# Changing a minibinder against a Symmachiella SET domain protein

The binder covers a surface of this SET domain protein from Symmachiella that is built mostly from loops and strands. Two loop segments near the start of the target chain lie beside strands carrying both hydrophobic and acidic side chains. The binder, 87 residues long, has three helices, and the third makes most of the starting contacts.

Target sequence: MEVVENSKTGVSYWKIPQSKLRIRTGNTPYGQGVFACDPIPAGTALGEVRGTIIQGSDYQSDYCMDLGENQSLEPHAPYRYVNHCCEPNCELYQIDLEDESGVEHPMIVIEASRDIAVDDQLTIDYAWPAEEAIPCGCGAATCRGYIVHPDERELAVKLHSRGA

Starting binder: GFGGMSVFSREELKELVEYKMRLMREYVEENKVDLSEEELREILEDLREIRREAKERFPSDYELSQMVLKAVAYYSFLLQEKAEEQQ

The two are predicted to dock like this:
Amino acid sequence: MEVVENSKTGVSYWKIPQSKLRIRTGNTPYGQGVFACDPIPAGTALGEVRGTIIQGSDYQSDYCMDLGENQSLEPHAPYRYVNHCCEPNCELYQIDLEDESGVEHPMIVIEASRDIAVDDQLTIDYAWPAEEAIPCGCGAATCRGYIVHPDERELAVKLHSRGA
Amino acid sequence: GFGGMSVFSREELKELVEYKMRLMREYVEENKVDLSEEELREILEDLREIRREAKERFPSDYELSQMVLKAVAYYSFLLQEKAEEQQ
């Protein structure tokens, strides 16, 4: 663990290192996915989802992650390829880290929320807005039918099933 | 682990996280304590429970959320480092 002192307050400020646990990309019926090469205990922070920070609310891409404040993260490999599941085994969270000038920078961390076995696919809940939802084939027992935020499932059904 | 009380005030949750971060400093920077892999795992489990409670009861409290998330991340990487030392 590298220690970085925050010059504004004098309190130690620690950088988040990348995990040494091994992961790999591989094929799924739906394209690329990310798989564990080592057992990963629940609660393990796998690392930072690295990427390019994009300014502006009109940026769109299939992989873009919303950071708030009109910022998005366009993620880079390998975590760019993490697929959706309605019962995921990983979770993303945002940490705002201060640099030496007191300016905060967002960092997205991917963490195992359950034990993950060797060769399991890593998955997250994309939690898309209902307007952008697409049909979900994750196969989970509690599958919502759409790749959509749990609170917006009913709206997604209403918006996307009318023409059927 | 997580104490005998199931409900903590916002200030108590903050104090628990601050204590665990001071303990980490003593372990990492000052070499005043030794934390085993099991102790690190227990602390991380406690922090995950604090995170869940903070999210449920204080969802708009950004300061508390950030404190807890940082603590979870730091202890997760410490546990990984400790587990590798034991190999």

All structures and outcomes here are computed predictions, untested by experiment. Each variant changes the binder and is compared with the baseline, the best design up to that point.

## L44E and R51M

In the binder's second helix, Leu44 rests against target Gly43, and Arg51 forms a salt bridge with target Glu111. The predicted verdict on L44E with R51M is destabilizing for binding, so the starting design stays.

The variant finds no reliable placement on the target. Removing a positive charge and adding a negative one may suit this acidic neighborhood poorly.

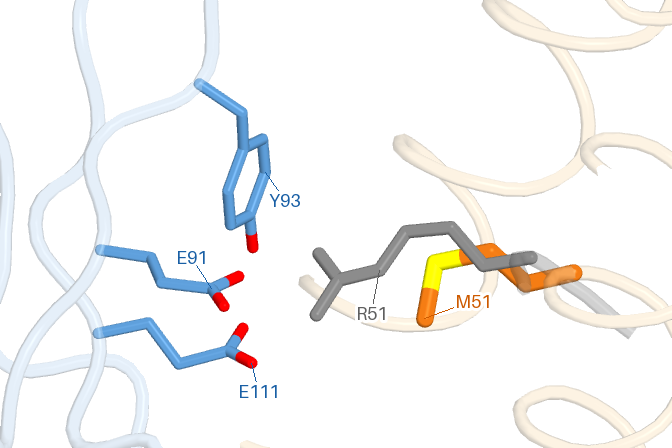
R51M near target Glu91, Tyr93 and Glu111, with the old side chain gray, the new one orange and target residues blue. Each close-up shows one of several predicted models, with close polar atoms joined by dashes; a bond that most other predictions lack is treated as absent in the text.

## M24Y and L78A

Binder Met24, in the first helix, packs against target Trp14, while Leu78, in the third, meets target Met1. The M24Y and L78A variant, set against the baseline, is a stronger predicted binder and becomes the new baseline.

Neither new residue holds a steady contact. Binder Tyr74 lets go of target Trp14 and hydrogen bonds to the backbone of target Tyr13 instead. These contacts do not explain the gain.

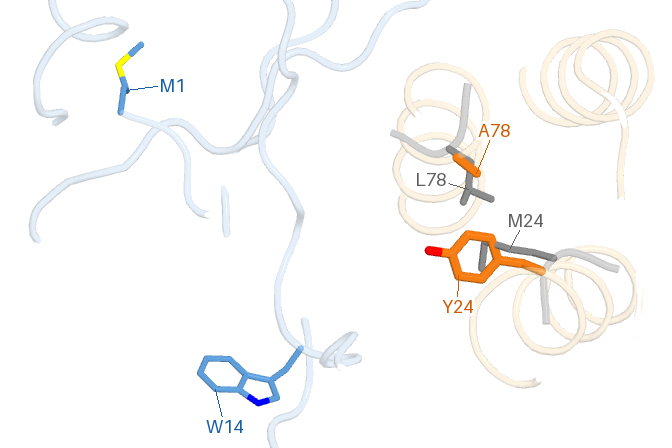
M24Y and L78A with target Met1 and Trp14.

## L44H

In this baseline, binder Leu44 has no consistent partner on the target. Here L44H raises predicted binding and is carried forward.

His44 lies against target Gly43 and hydrogen bonds to its backbone. Glycine leaves the main chain accessible, and histidine probably benefits by offering both a flat face and a polar group. Binder Arg48 and Lys55 also gain salt bridges to target Glu111 and Glu91, respectively.

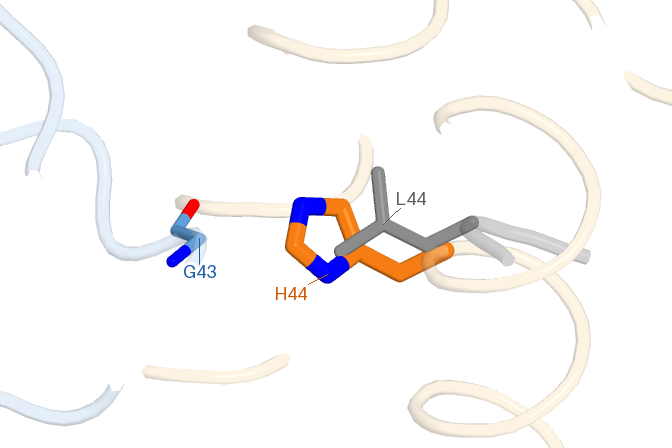
L44H beside target Gly43.

## R48E and Q66N

Binder Arg48 touches target Gly43 and pairs with Glu111. In the third helix, Gln66 hydrogen bonds to the backbone of target Gln94 and Asp96 and packs against Ile95 and Asp96. For R48E with Q66N, the predicted verdict is strongly destabilizing for binding, and both are dropped.

Glu48 brings a negative charge close to target Glu111, while the shorter Asn66 reaches only target Asp96. Repulsion and lost reach could both contribute.

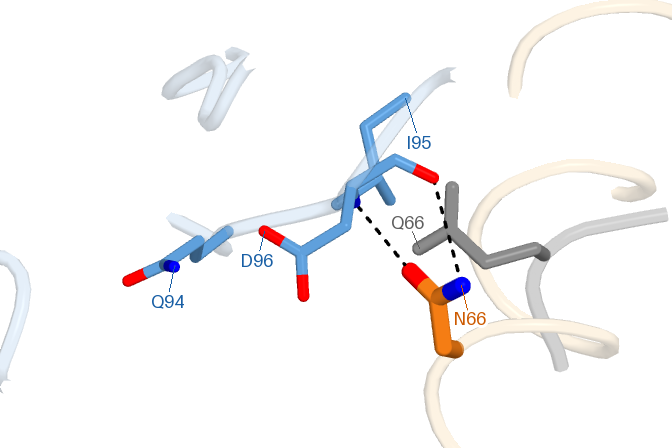
Q66N with target Gln94, Ile95 and Asp96.

## M21A and F77E

Binder Met21, in the first helix, makes no lasting contact, while Phe77, in the third, nestles among target Ile16, Pro17, Ser19 and Ala45. The M21A and F77E variant is a far weaker predicted binder, so the baseline stands.

No dependable complex emerges. A carboxylate is likely a poor substitute for a ring in this largely nonpolar site, though losing Met21 could also disturb the binder's fold.

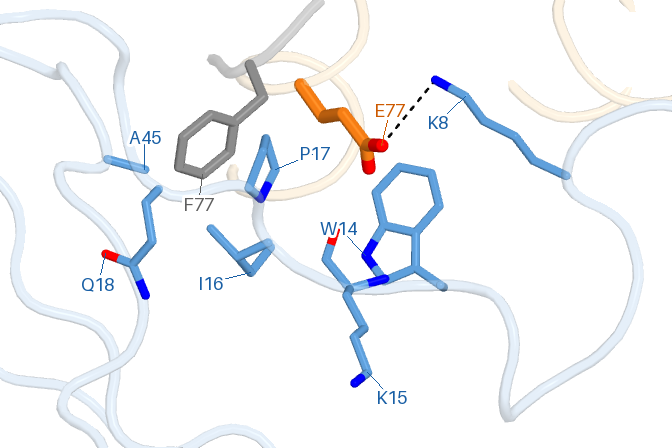
F77E with target residues including Ile16, Pro17, Gln18 and Ala45.

## R51H and Q66K

Binder Arg51 pairs with target Glu111, and Gln66 grips the target strand from Gln94 to Asp96. Here R51H with Q66K sharply lowers predicted binding, and neither is kept.

His51 has no steady partner. Lys66 forms a salt bridge with target Asp96 but lacks the backbone hydrogen bonds, and binder Tyr62 loses its own bond to Asp96. The new charge pair apparently cannot offset these losses.

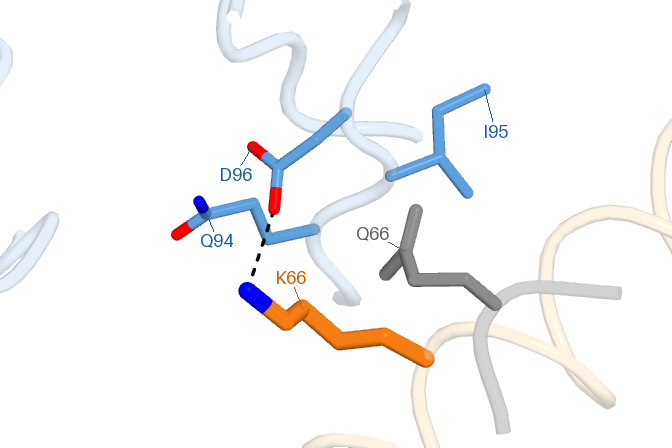
Q66K with target Gln94, Ile95 and Asp96.

## S76T

Binder Ser76, in the third helix, hydrogen bonds to the backbone of target Ala45. The computed verdict on S76T is strongly destabilizing for binding, leaving the baseline unchanged.

The model can no longer place the binder with confidence. Threonine keeps the hydroxyl and adds just a methyl group, which suggests little spare room against this loop. Its branching also suits helices less well.

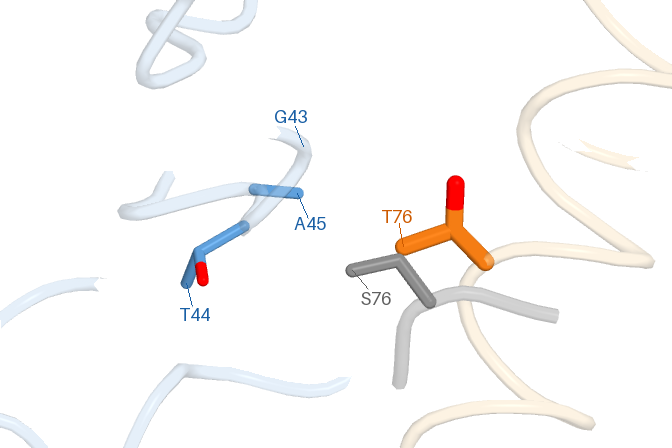
S76T against target Gly43, Thr44 and Ala45.

## K70G and V72I

In the binder's third helix, Lys70 lies across target Ile95 and Leu97 and hydrogen bonds to the Asp96 backbone. Val72 only grazes target Tyr93 and Glu111. Set against the baseline, the K70G and V72I variant is a much weaker predicted binder and is discarded.

Gly70 scarcely reaches target Ile95, and Ile72 makes only glancing contacts. Lysine's long carbon chain probably serves as hydrophobic packing, which glycine removes while also making the helix more flexible.

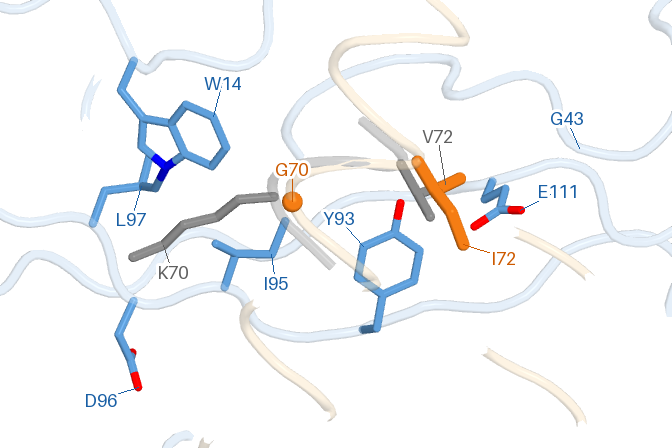
K70G and V72I with target residues including Tyr93, Ile95, Asp96, Leu97 and Glu111.

## Y24V and Q66V

Binder Tyr24 brushes target Trp14, while Gln66 bonds to the backbone of target Gln94 and Asp96. Here Y24V with Q66V greatly lowers predicted binding, so the baseline holds.

The binder has no convincing position on the target. Valine's side chain cannot hydrogen bond, making Q66V a plausible cause, although Y24V may contribute.

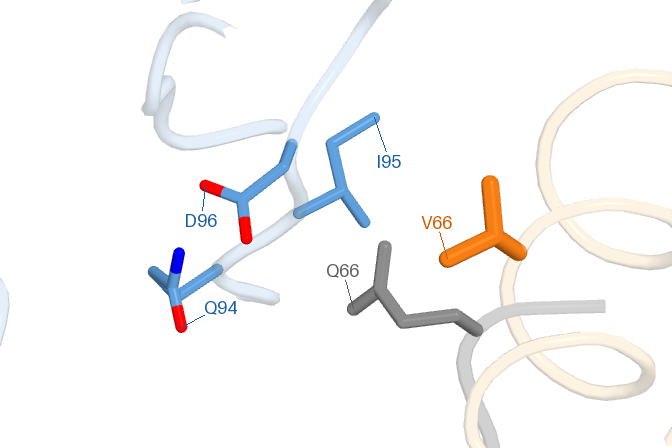
Q66V with target Gln94, Ile95 and Asp96.

## E18K and Q66R

Binder Glu18, in the first helix, has no regular target contact, whereas Gln66 sits on target Gln94, Ile95 and Asp96. The predicted verdict on E18K with Q66R is strongly destabilizing for binding, and the pair is set aside.

Lys18 finds no partner either. Arg66 forms a salt bridge with target Asp96, but the binder shifts, and the backbone bonds from position 66 vanish along with the bond from binder Tyr62. As with lysine, complementary charge seems a poor trade for glutamine's fit.

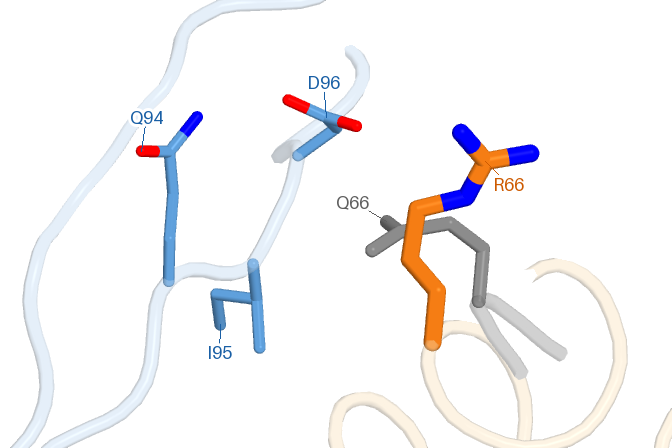
Q66R with target Gln94, Ile95 and Asp96.

## Q66R and S76Y

Binder Gln66 and Ser76 both bond to target backbone, the first at Gln94 and Asp96, the second at Ala45. The Q66R and S76Y variant is predicted to bind far more weakly than the baseline, which stays.

No trustworthy arrangement appears. Both replacements are larger, and tyrosine probably crowds a site where even threonine fares badly.

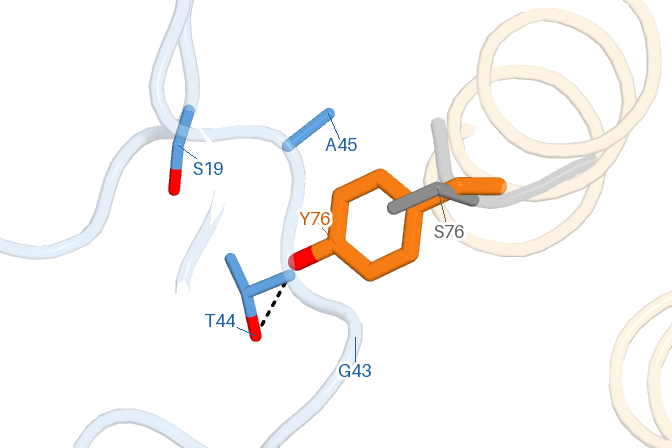
S76Y with target Ser19, Gly43, Thr44 and Ala45.

## R48L and V72T

Binder Arg48 packs against target Gly43 and pairs with Glu111, while Val72 skims target Tyr93 and Glu111. Here R48L with V72T raises predicted binding, and both enter the baseline.

Leu48 keeps the Gly43 contact without the salt bridge, and Thr72 only brushes target Glu111. Binder Phe77 additionally reaches target Leu46, while Lys55 loses its pairing with target Glu91. Slightly better seating may outweigh the lost charge pairs, but neither change can be credited alone.

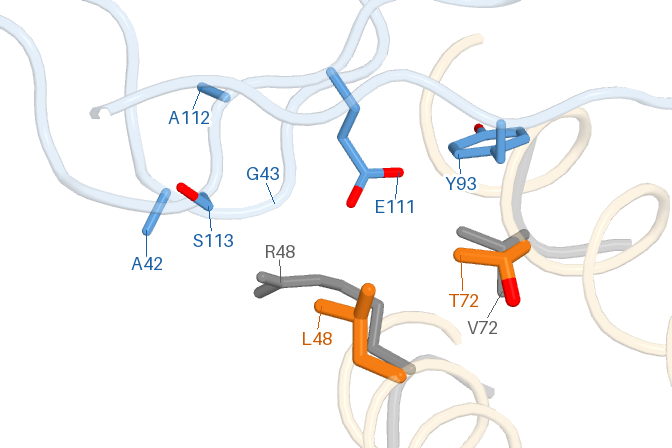
R48L and V72T with target residues including Gly43, Tyr93 and Glu111.

## E29D and S76D

Binder Glu29, in a loop, has no steady contact in this baseline, and Ser76 bonds to the target Ala45 backbone. The computed verdict on E29D with S76D is strongly destabilizing for binding, so neither is adopted.

Asp29 grazes target Tyr13. Asp76 retains the backbone bond and presses against target Thr44 and Ala45, but binder Phe77 loses target Leu46. A larger, charged group may be costly in such close quarters.

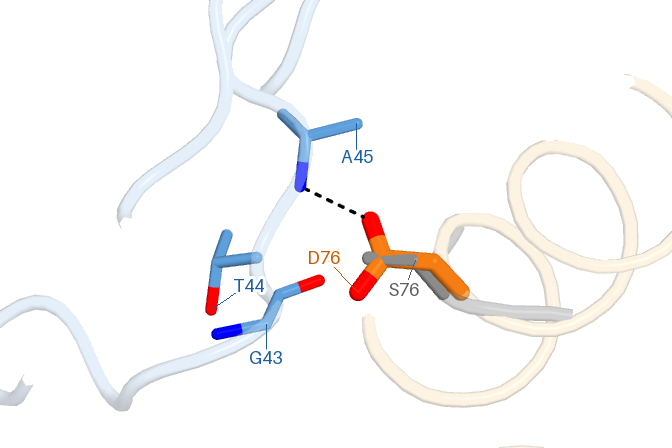
S76D against target Gly43, Thr44 and Ala45.

## L48Y

Binder Leu48 rests on target Gly43. The L48Y variant, set against the baseline, is a roughly equivalent predicted binder, and leucine stays.

Tyr48 hydrogen bonds to target Glu111, and binder Arg51 gains a salt bridge with target Glu91. Packing is lost at target Gly43, Leu46 and Asp96, so gains and losses may cancel.

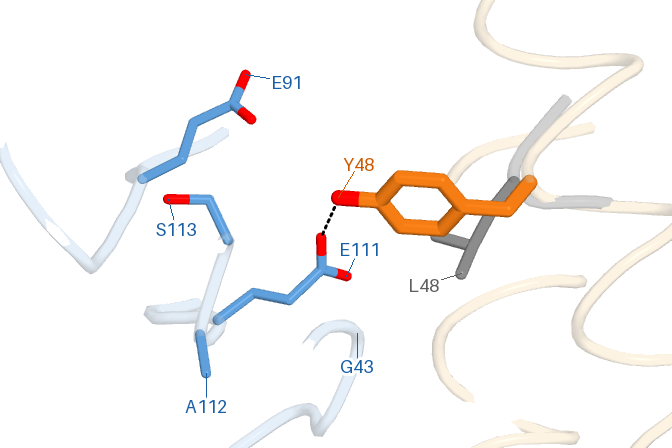
L48Y with target residues including Gly43, Glu91 and Glu111.

## D46E and Y74F

Binder Asp46, in the second helix, has no stable target contact, and Tyr74 lightly touches target Tyr13, Lys15 and Leu97. Here D46E with Y74F keeps predicted binding about steady, and the baseline is retained.

Glu46 remains unengaged, while Phe74 packs against target Ile16 and binder Leu69 loses target Ile95. The tyrosine hydroxyl appears dispensable in this setting.

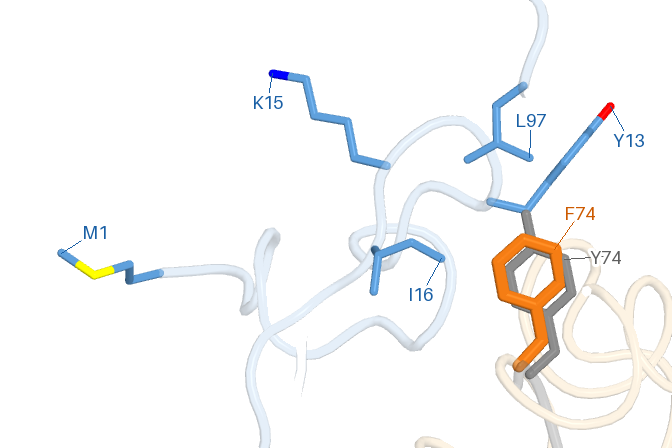
Y74F with target residues including Tyr13, Lys15, Ile16 and Leu97.

## Q66N

Binder Gln66 still spans target Gln94, Ile95 and Asp96. For Q66N alone, the predicted verdict is destabilizing for binding, so glutamine remains.

Asn66 holds only target Asp96, and binder Lys70 loses its bond to that residue's backbone. The amide is the same but sits one carbon closer to the helix, so reach likely matters. The larger drop when R48E accompanies this change hints at a cost from Glu48, though the baselines differ.

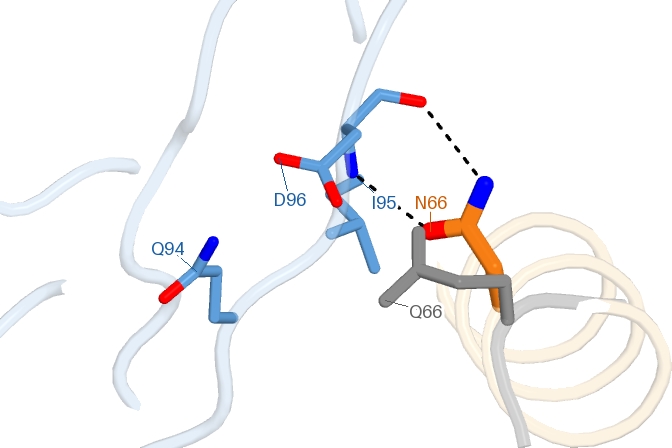
Q66N beside target Gln94, Ile95 and Asp96.

## H44K and F77P

Binder His44 bonds to the target Gly43 backbone, and Phe77 contacts target Ile16 through Ser19, Ala45 and Leu46. The H44K and F77P variant is a far weaker predicted binder and is not kept.

The complex has no well-defined arrangement. Proline removes the ring's broad surface and probably distorts the helix, obscuring any effect of Lys44.

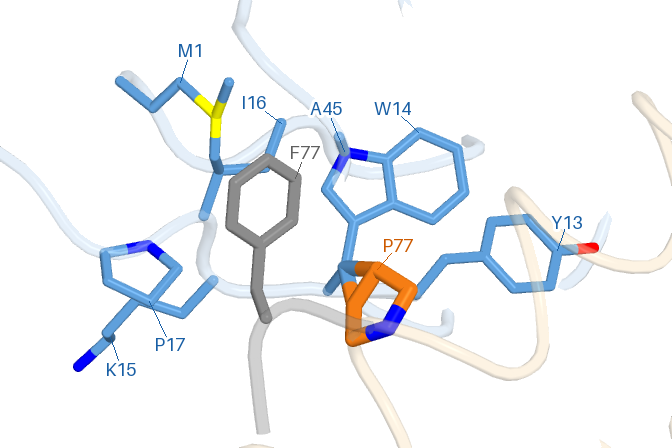
F77P with target residues including Ile16, Pro17 and Ala45.

## F77L and Q80S

Binder Phe77 sits between the two target loops. One turn along, Gln80 hydrogen bonds to target Ser19 and the Ala45 backbone and packs against Thr44. Here F77L with Q80S greatly lowers predicted binding, and the baseline stands.

Leu77 reaches only target Pro17 and Ser19, Ser80 hardly meets Thr44, and the binder shifts. The smaller pair seems unable to span both loops.

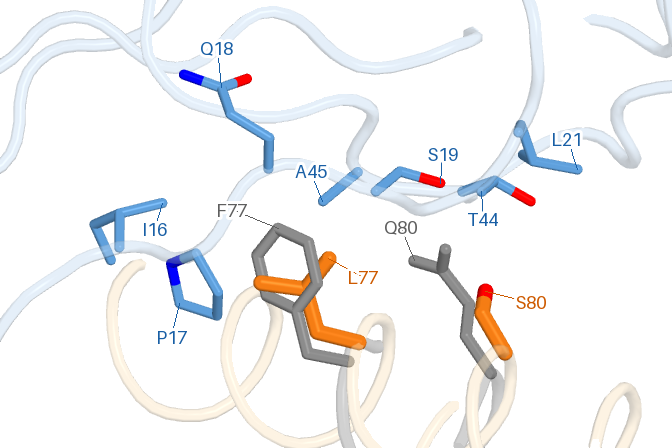
F77L and Q80S with target residues including Pro17, Ser19, Thr44 and Ala45.

## The resulting design

The best design carries M24Y, L44H, R48L, V72T and L78A. It is predicted to bind far better than the starting design, with a confidently modelled interface.

Final binder: GFGGMSVFSREELKELVEYKMRLYREYVEENKVDLSEEELREIHEDLLEIRREAKERFPSDYELSQMVLKATAYYSFALQEKAEEQQ

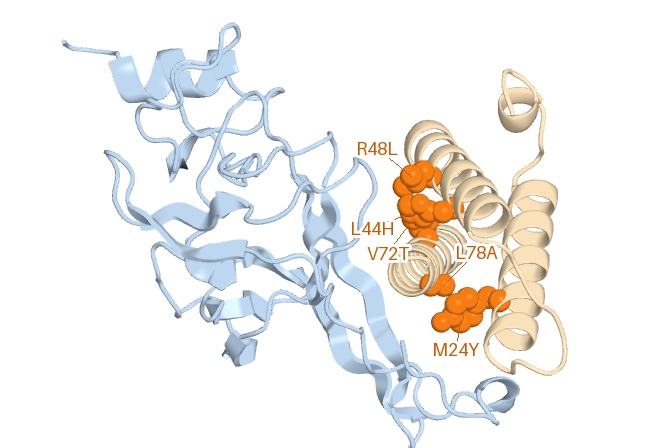
The whole final complex, with the target pale blue, the binder pale orange and side chains that differ from the start as orange spheres.

## What this target wants from a binder

The predictions favor a helix that joins the target's loops to its Tyr93–Leu97 strand. Along the strand, they favor binder Gln66, whose amide is long enough to reach two backbone sites. Binder Leu69 and Lys70 supply hydrophobic packing, and Tyr62 bonds to target Asp96.

At the loops, they favor a small serine at binder position 76, a broad aromatic side chain at 77 and a long polar one at 80, although 77 and 80 are never changed alone. Binder Glu84 adds a salt bridge to target Lys20. On the second helix, histidine at 44 suits the backbone of target Gly43, position 48 accepts leucine or tyrosine, and Arg51 pairs with target Glu111.

The predictions argue against shortening Gln66 or enlarging Ser76. Less directly, from paired changes, they discourage trading Gln66 for a positive charge, placing acid near target Glu111, shrinking Phe77, and putting glycine or proline in the third helix.